Sequence variants of a minibinder against a deazaflavin-dependent oxidoreductase

The binder covers a surface of exposed β-strands, bordered by a glycine-rich loop and short helix and by several aromatic side chains. This surface belongs to a nitroreductase family deazaflavin-dependent oxidoreductase from Actinomycetes. All structures and binding outcomes described here are computed, not measured.

Target sequence: MKEYQANAGRVGGALTGMDLLLLTTTGARSGKPRTILTVYFPDHDRYLLVASNFGKPHHPGWYHNLVSTPEVTVQVGGEQFAAHAVVLDGAERDHAFDRVTARYPFYAAYQDGVTRTIPVVALTRTDQA

Starting binder sequence: MSKEEFEEFVKKVRSSIKAGKLDSIDFKLTPEELEAQFELSKEYPNNMGEVMEKMLEWLEEQQ

This is the structural model for those sequences.
């Protein structure tokens, strides 16, 4: 930890301590793996992602990918695992979104700025070896 | 991915975080580079920043 504080001017220094995961989805059109880096919100045994796409009017590509192929690979820290993606809907989506916005208020501003309902995706680990 | 491309990627991630916008960013690494990233993550399991610094060193050695 001290080494990371000393590296404040380095390329990766600002990322220390963030809840980040890597999500690998299957490209809906290409069939090729597509990996993103994103912040996640832990929810019991699930990892919540918000498909805000920086407030743009359409869903991000990774959302479409996991709708097409819900079996994904997740890396959190030094652990990589298979997961199943579920797009939350209705009251469950609204409840999850409220919890995420309580921690990250800017997601509410994104939702206010678009007409689409910003999806919330829950990832549940499936490979329990 | 070249060292320069990876530096641009990390700058984009840092800018998003600094602006307080917690969103997703494409992680454009080859399968080989993703594997190297994963091995580094085992050594630095809660510090993606250090992983990215070590990735820069690794990419420089491959180039």
């Amino acid at each position: 930890m001290k080494e990371y504080q000393a590296n404040a001017g380095r390329v990766g220094g600002a990322l220390t301590g963030m809840d980040l995961l890597l999500l690998t989805t299957t490209g809906a059109r290409s069939g090729k793996p597509r990996t993103i880096l994103t912040v996640y919100f832990p929810d019991h045994d699930r990892y919540l992602l918000v498909a805000s796409n920086f407030g743009k009017p359409h869903h991000p590509g990774w959302y479409h990918n996991l709708v097409s192929t819900p079996e994904v690979t997740v890396q959190v820290g030094g652990e990589q695992f298979a997961a199943h993606a579920v797009v939350l809907d209705g009251a469950e989506r609204d409840h999850a979104f409220d919890r995420v916005t309580a921690r990250y208020p800017f997601y509410a501003a994104y939702q206010d700025g678009v007409t689409r309902t910003i999806p919330v995706v829950a990832l549940t680990r499936t490979d329990q070896a | 991915m070249s060292k320069e491309e990876f530096e641009e990627f990390v700058k984009k991630v840092r800018s998003s975080i600094k602006a307080g916008k917690l969103d997703s960013i494409d992680f454009k690494l080859t399968p080989e580079e993703l594997e190297a990233q994963f091995e580094l993550s085992k050594e630095y399991p809660n510090n993606m920043g250090e992983v990215m610094e070590k990735m820069l060193e690794w990419l420089e050695e491959q180039q």

The binder has 63 residues in three helices, and the loop after helix 1 pairs its backbone with target strand residues T35 and L37. Each variant is compared with its parent sequence, the best design up to that point.

D23W is expected to weaken binding. In the parent, binder loop residue D23 hydrogen-bonds to target S52 and to the backbone of N53 and F54. Tryptophan cannot accept hydrogen bonds as a carboxylate does, which may explain why the variant has no reliably modelled complex.

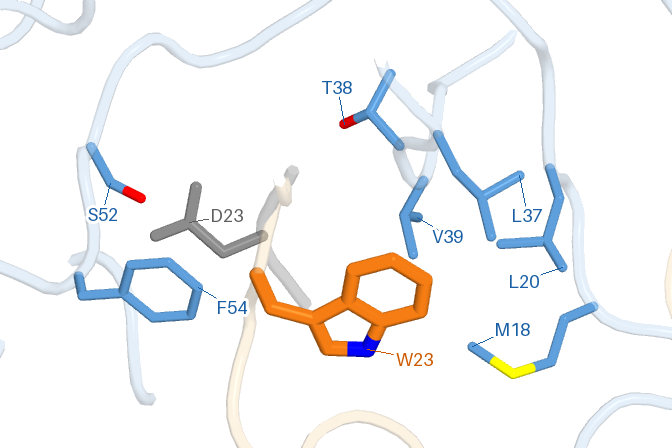
D23W near target S52 and F54, with the old side chain gray, the new one orange and target residues blue. Each close-up shows one of several predicted models, with close polar atoms joined by dashes; the description keeps to bonds found in a majority of the models.

The R14M/Y44L variant is predicted to be a weaker binder than the parent sequence. Binder R14, in helix 1, lies against target V11 and hydrogen-bonds to its backbone, whereas binder loop residue Y44 has no steady contact. A methionine side chain could not replace that bond, but the variant's placement is uncertain and neither mutation is tested alone.

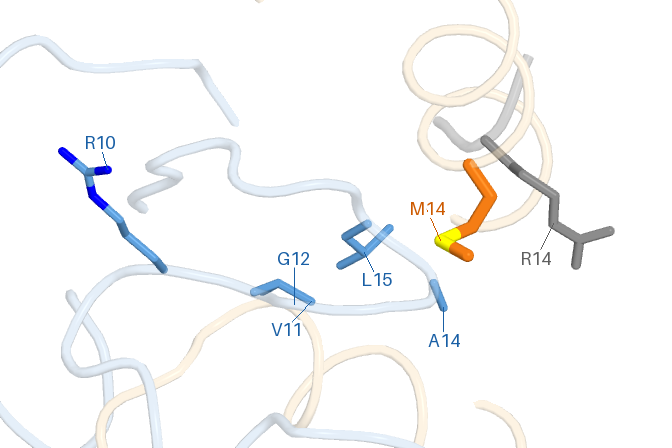
R14M beside target R10, V11, G12, A14 and L15.

Modelling suggests that, upon K21W, the binder loses affinity for the target. Binder loop residue K21 only grazes target F106 and Y110. Tryptophan might seem suited to these aromatic neighbours, yet no dependable bound structure emerges, and the sparse original contacts do not explain the loss.

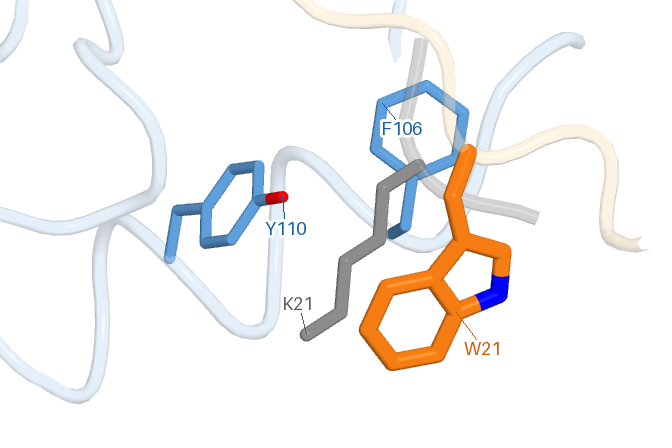
K21W beside target F106 and Y110.

Relative to the parent sequence, D23Q gives a poorer predicted binder. Its position on the target is unresolved. Glutamine is polar but longer and neutral, so the site at target S52, N53 and F54 probably depends on aspartate's reach or charge.

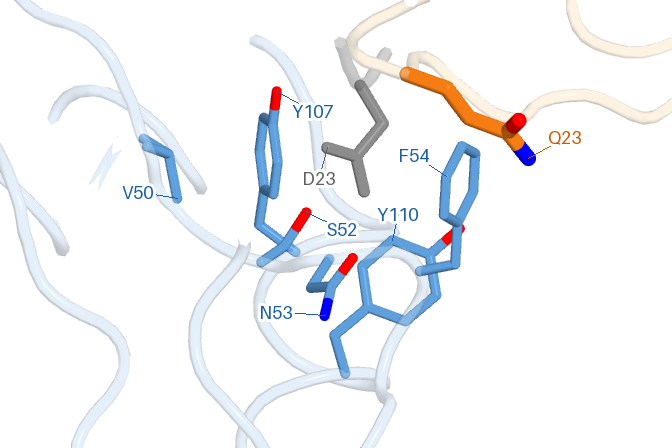
D23Q beside target S52, N53 and F54.

With L22Q and N47K, the computed affinity falls. Both are binder loop positions: L22 rests on target M18 and V39, while N47 only brushes target T16. A polar amide on that hydrophobic patch is a plausible cost, although the mutations are not separated and the resulting complex is uncertain.

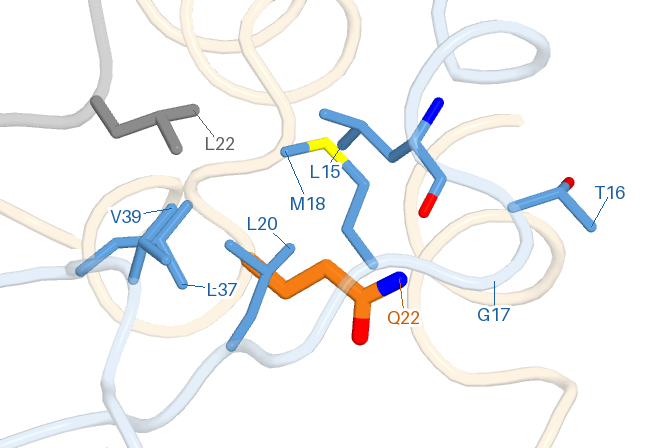
L22Q laid onto the parent's pose, near target M18, L20 and V39.

Given L22A, the binder is expected to bind the target less well. Alanine presumably covers too little of target M18 and V39, though the variant cannot be placed with confidence. The starting design remains the parent.

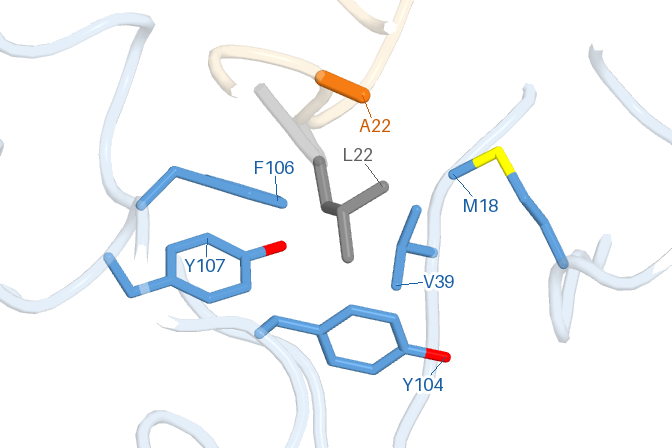
L22A near target M18, V39, Y104 and Y107.

R14E and D26E together are predicted to strengthen binding. In place of arginine's contacts with target V11, binder E14 hydrogen-bonds to the backbone of target G12, G13 and A14. These residues lead into a short helix, where exposed amide groups typically welcome a carboxylate. In the binder loop, D26 scarcely reaches target T35 and I36, whereas the longer E26 forms a salt bridge with target R34. Binder P45 also meets target G77, while binder S41 loses its bond to target Q75. Either mutation could contribute, and both are carried forward.

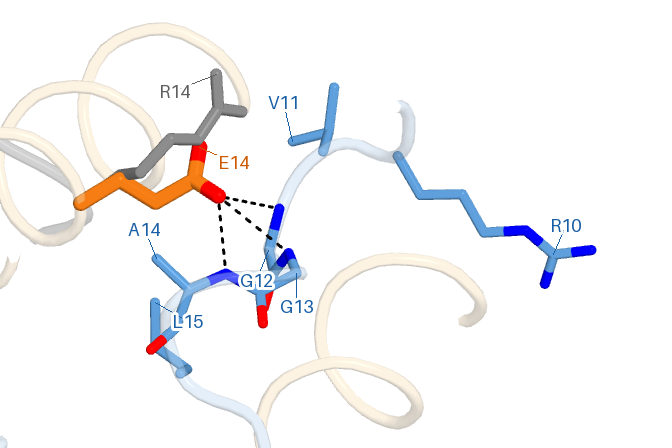
R14E beside target V11, G12, G13 and A14.

The E26R variant is modelled as a far weaker binder than the new parent sequence. It replaces the salt-bridge partner of target R34 with a like charge. Repulsion is a likely cause, although there is no trustworthy complex to inspect.

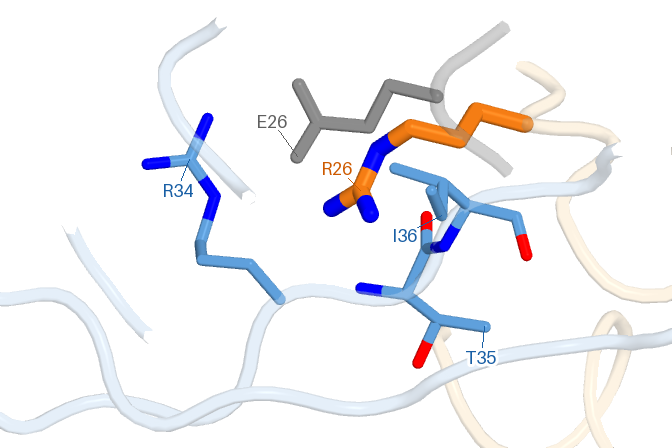
E26R laid onto the parent's pose, beside target R34, T35 and I36.

Modelling suggests that, upon M48R, the binder roughly retains its affinity. Binder M48, in helix 3, contacts target L15 and L20. Arginine lies against target L20 and L37 and hydrogen-bonds to Q75, so its aliphatic stem may substitute for methionine while its tip finds a polar partner. The mutation is not kept.

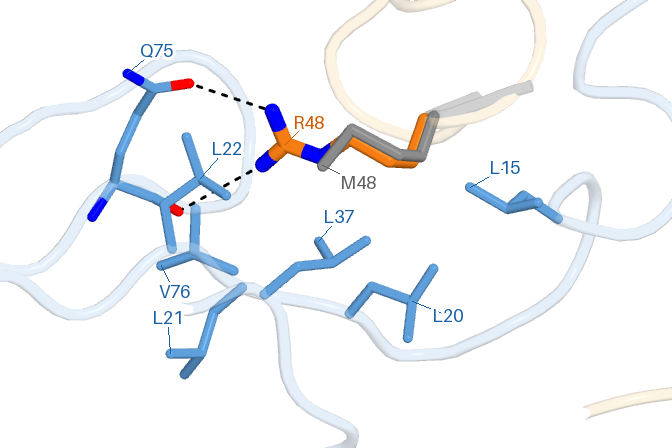
M48R among target L15, L20, L37 and Q75.

Relative to the parent sequence, L22P makes a better predicted binder. In this parent, binder L22 only skims target M18, L20, V39 and Y107. Proline settles against target M18, V39 and Y104, with a backbone hydrogen bond to Y107, and its ring may hold the loop in a suitable shape. Binder K18 gains contact with target A14, while binder K21 loses a backbone bond to target Y110. P22 joins the parent.

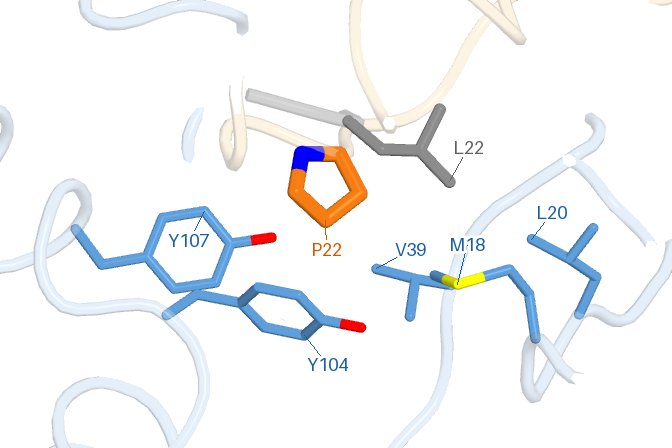
L22P among target M18, V39, Y104 and Y107.

With E14L, the predicted affinity falls sharply. Leucine contacts target V11 and L15 but gives up the hydrogen bonds to the backbone of G12, G13 and A14. This single mutation supports a role for binder E14 itself, one that hydrophobic packing apparently cannot fill.

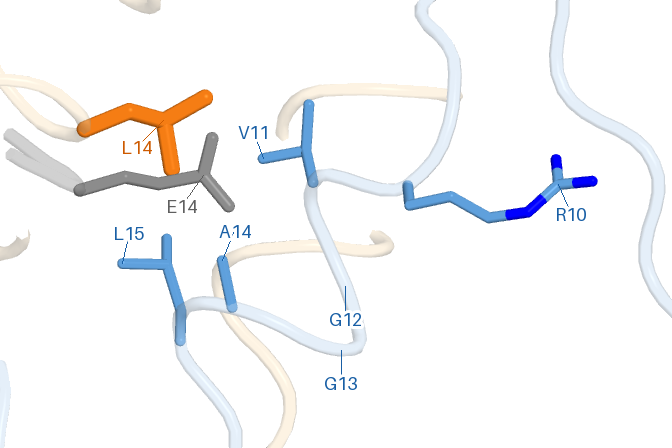
E14L beside target residues R10 to L15.

If given K21W and P22I, the binder is expected to bind worse. Binder K21 rests on target F106, whereas tryptophan makes only glancing contact with F106 and Y110. Isoleucine keeps proline's contacts with target V39, Y104 and Y107 but loses M18. Looser packing or a more flexible loop could be responsible, and because K21W alone fares worse in the starting design, the loss cannot be assigned to P22I.

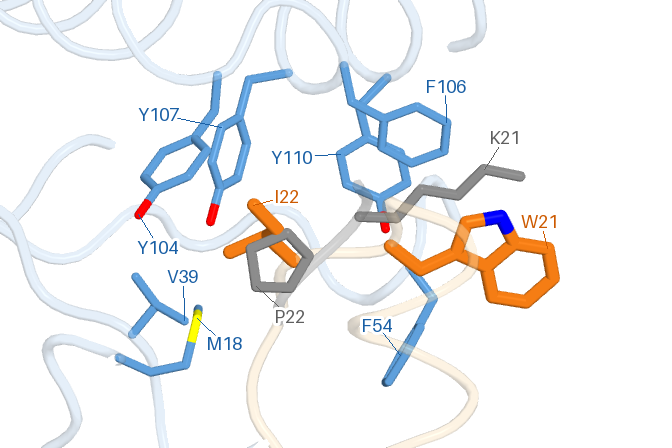
K21W and P22I near target M18, V39, Y104, F106, Y107 and Y110.

F38V is predicted to weaken binding. Binder F38, in helix 2, spans target Q75, E79 and Q80, and the smaller valine no longer reaches E79. Binder P22 also loses its contacts with target Y104 and Y107, and binder D23 its bond to target N53. A broad ring here may help seat the whole binder.

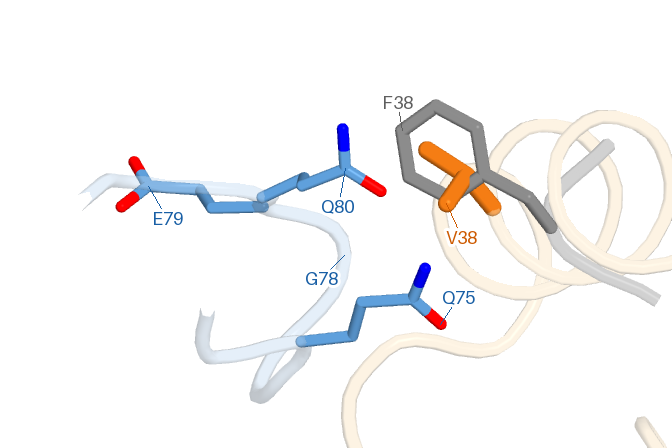
F38V beside target Q75, E79 and Q80.

The F9A variant is computed to be a stronger binder than the parent sequence. Binder F9, in helix 1, touches target L37, while alanine makes no lasting contact, so local packing does not explain the gain. Removing the ring may let the interface resettle: binder Q37 and M52 gain contacts with target L22 and L15, respectively, and binder S24 shifts its hydrogen bond from target W62 to T38. A9 is carried forward.

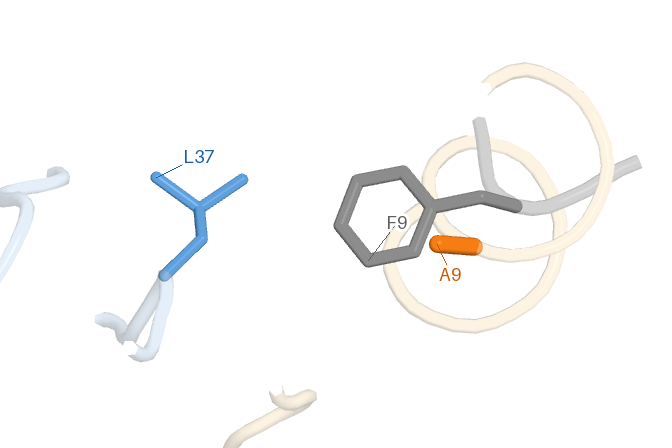
F9A beside target L37.

Modelling suggests that, upon D23Y, the binder loses much of its affinity. Tyrosine still touches target F54, but the hydrogen bonds to S52, N53 and F54 disappear, as does the bond between binder P22 and target Y107. Aromatic packing seems a poor substitute for this polar network.

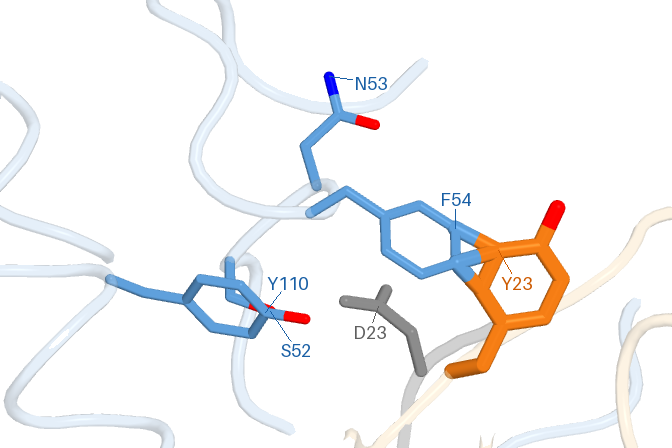
D23Y beside target S52, N53, F54 and Y110.

Relative to the parent sequence, K21N with D23V makes a far poorer predicted binder. Asparagine preserves lysine's contacts with target F106 and Y110 and adds a hydrogen bond to Y110. Valine touches target F54 and Y110 but makes none of aspartate's hydrogen bonds. The other substitutions at binder position 23 make D23V the likelier cause, though it is not isolated here.

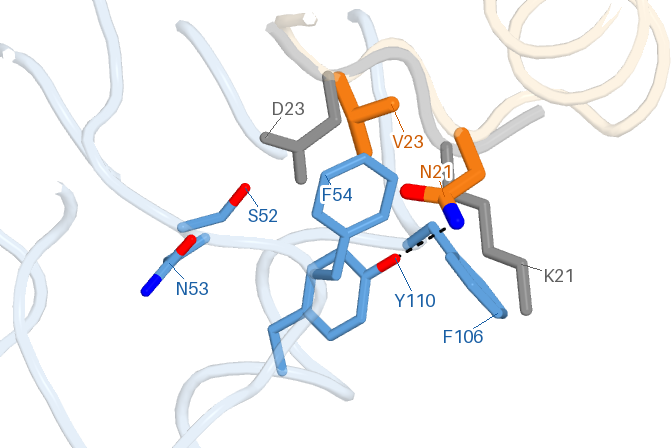
K21N and D23V near target S52, N53, F54, F106 and Y110.

The best design overall carries F9A, R14E, L22P and D26E. It is predicted to bind far better than the starting design, with a confidently modelled interface.

Final binder sequence: MSKEEFEEAVKKVESSIKAGKPDSIEFKLTPEELEAQFELSKEYPNNMGEVMEKMLEWLEEQQ

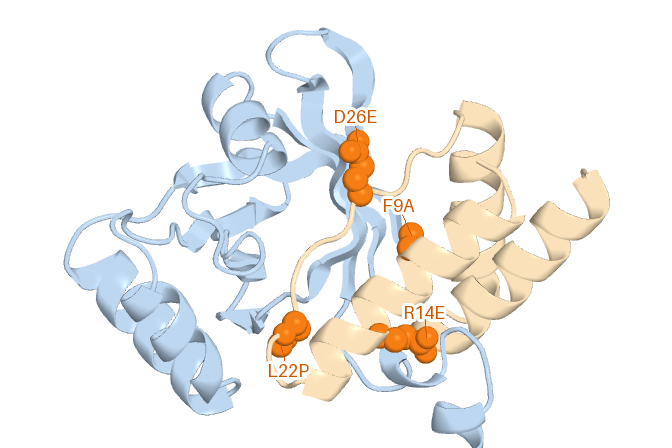
The final complex, with the target pale blue, the binder pale orange and side chains that differ from the start as orange spheres.

The predictions favor a binder with well-placed carboxylates: D23 for target S52 and the N53–F54 backbone, E14 for the target G12–A14 backbone, and E26 for target R34. They also favor proline at binder position 22, against target V39, Y104 and Y107, phenylalanine over valine at 38, and alanine over phenylalanine at 9. Around these positions, binder I25 and F27 pair with the target strand, and binder V13, M48 and M52 cover target L15 and L37, with arginine tolerated at 48. The predictions disfavor replacing binder D23, even with a polar amide, and placing leucine at 14, a positive charge at 26, alanine at 22 or tryptophan at 21. Where this target offers backbone hydrogen bonds, a matching carboxylate fares better in the models than hydrophobic bulk.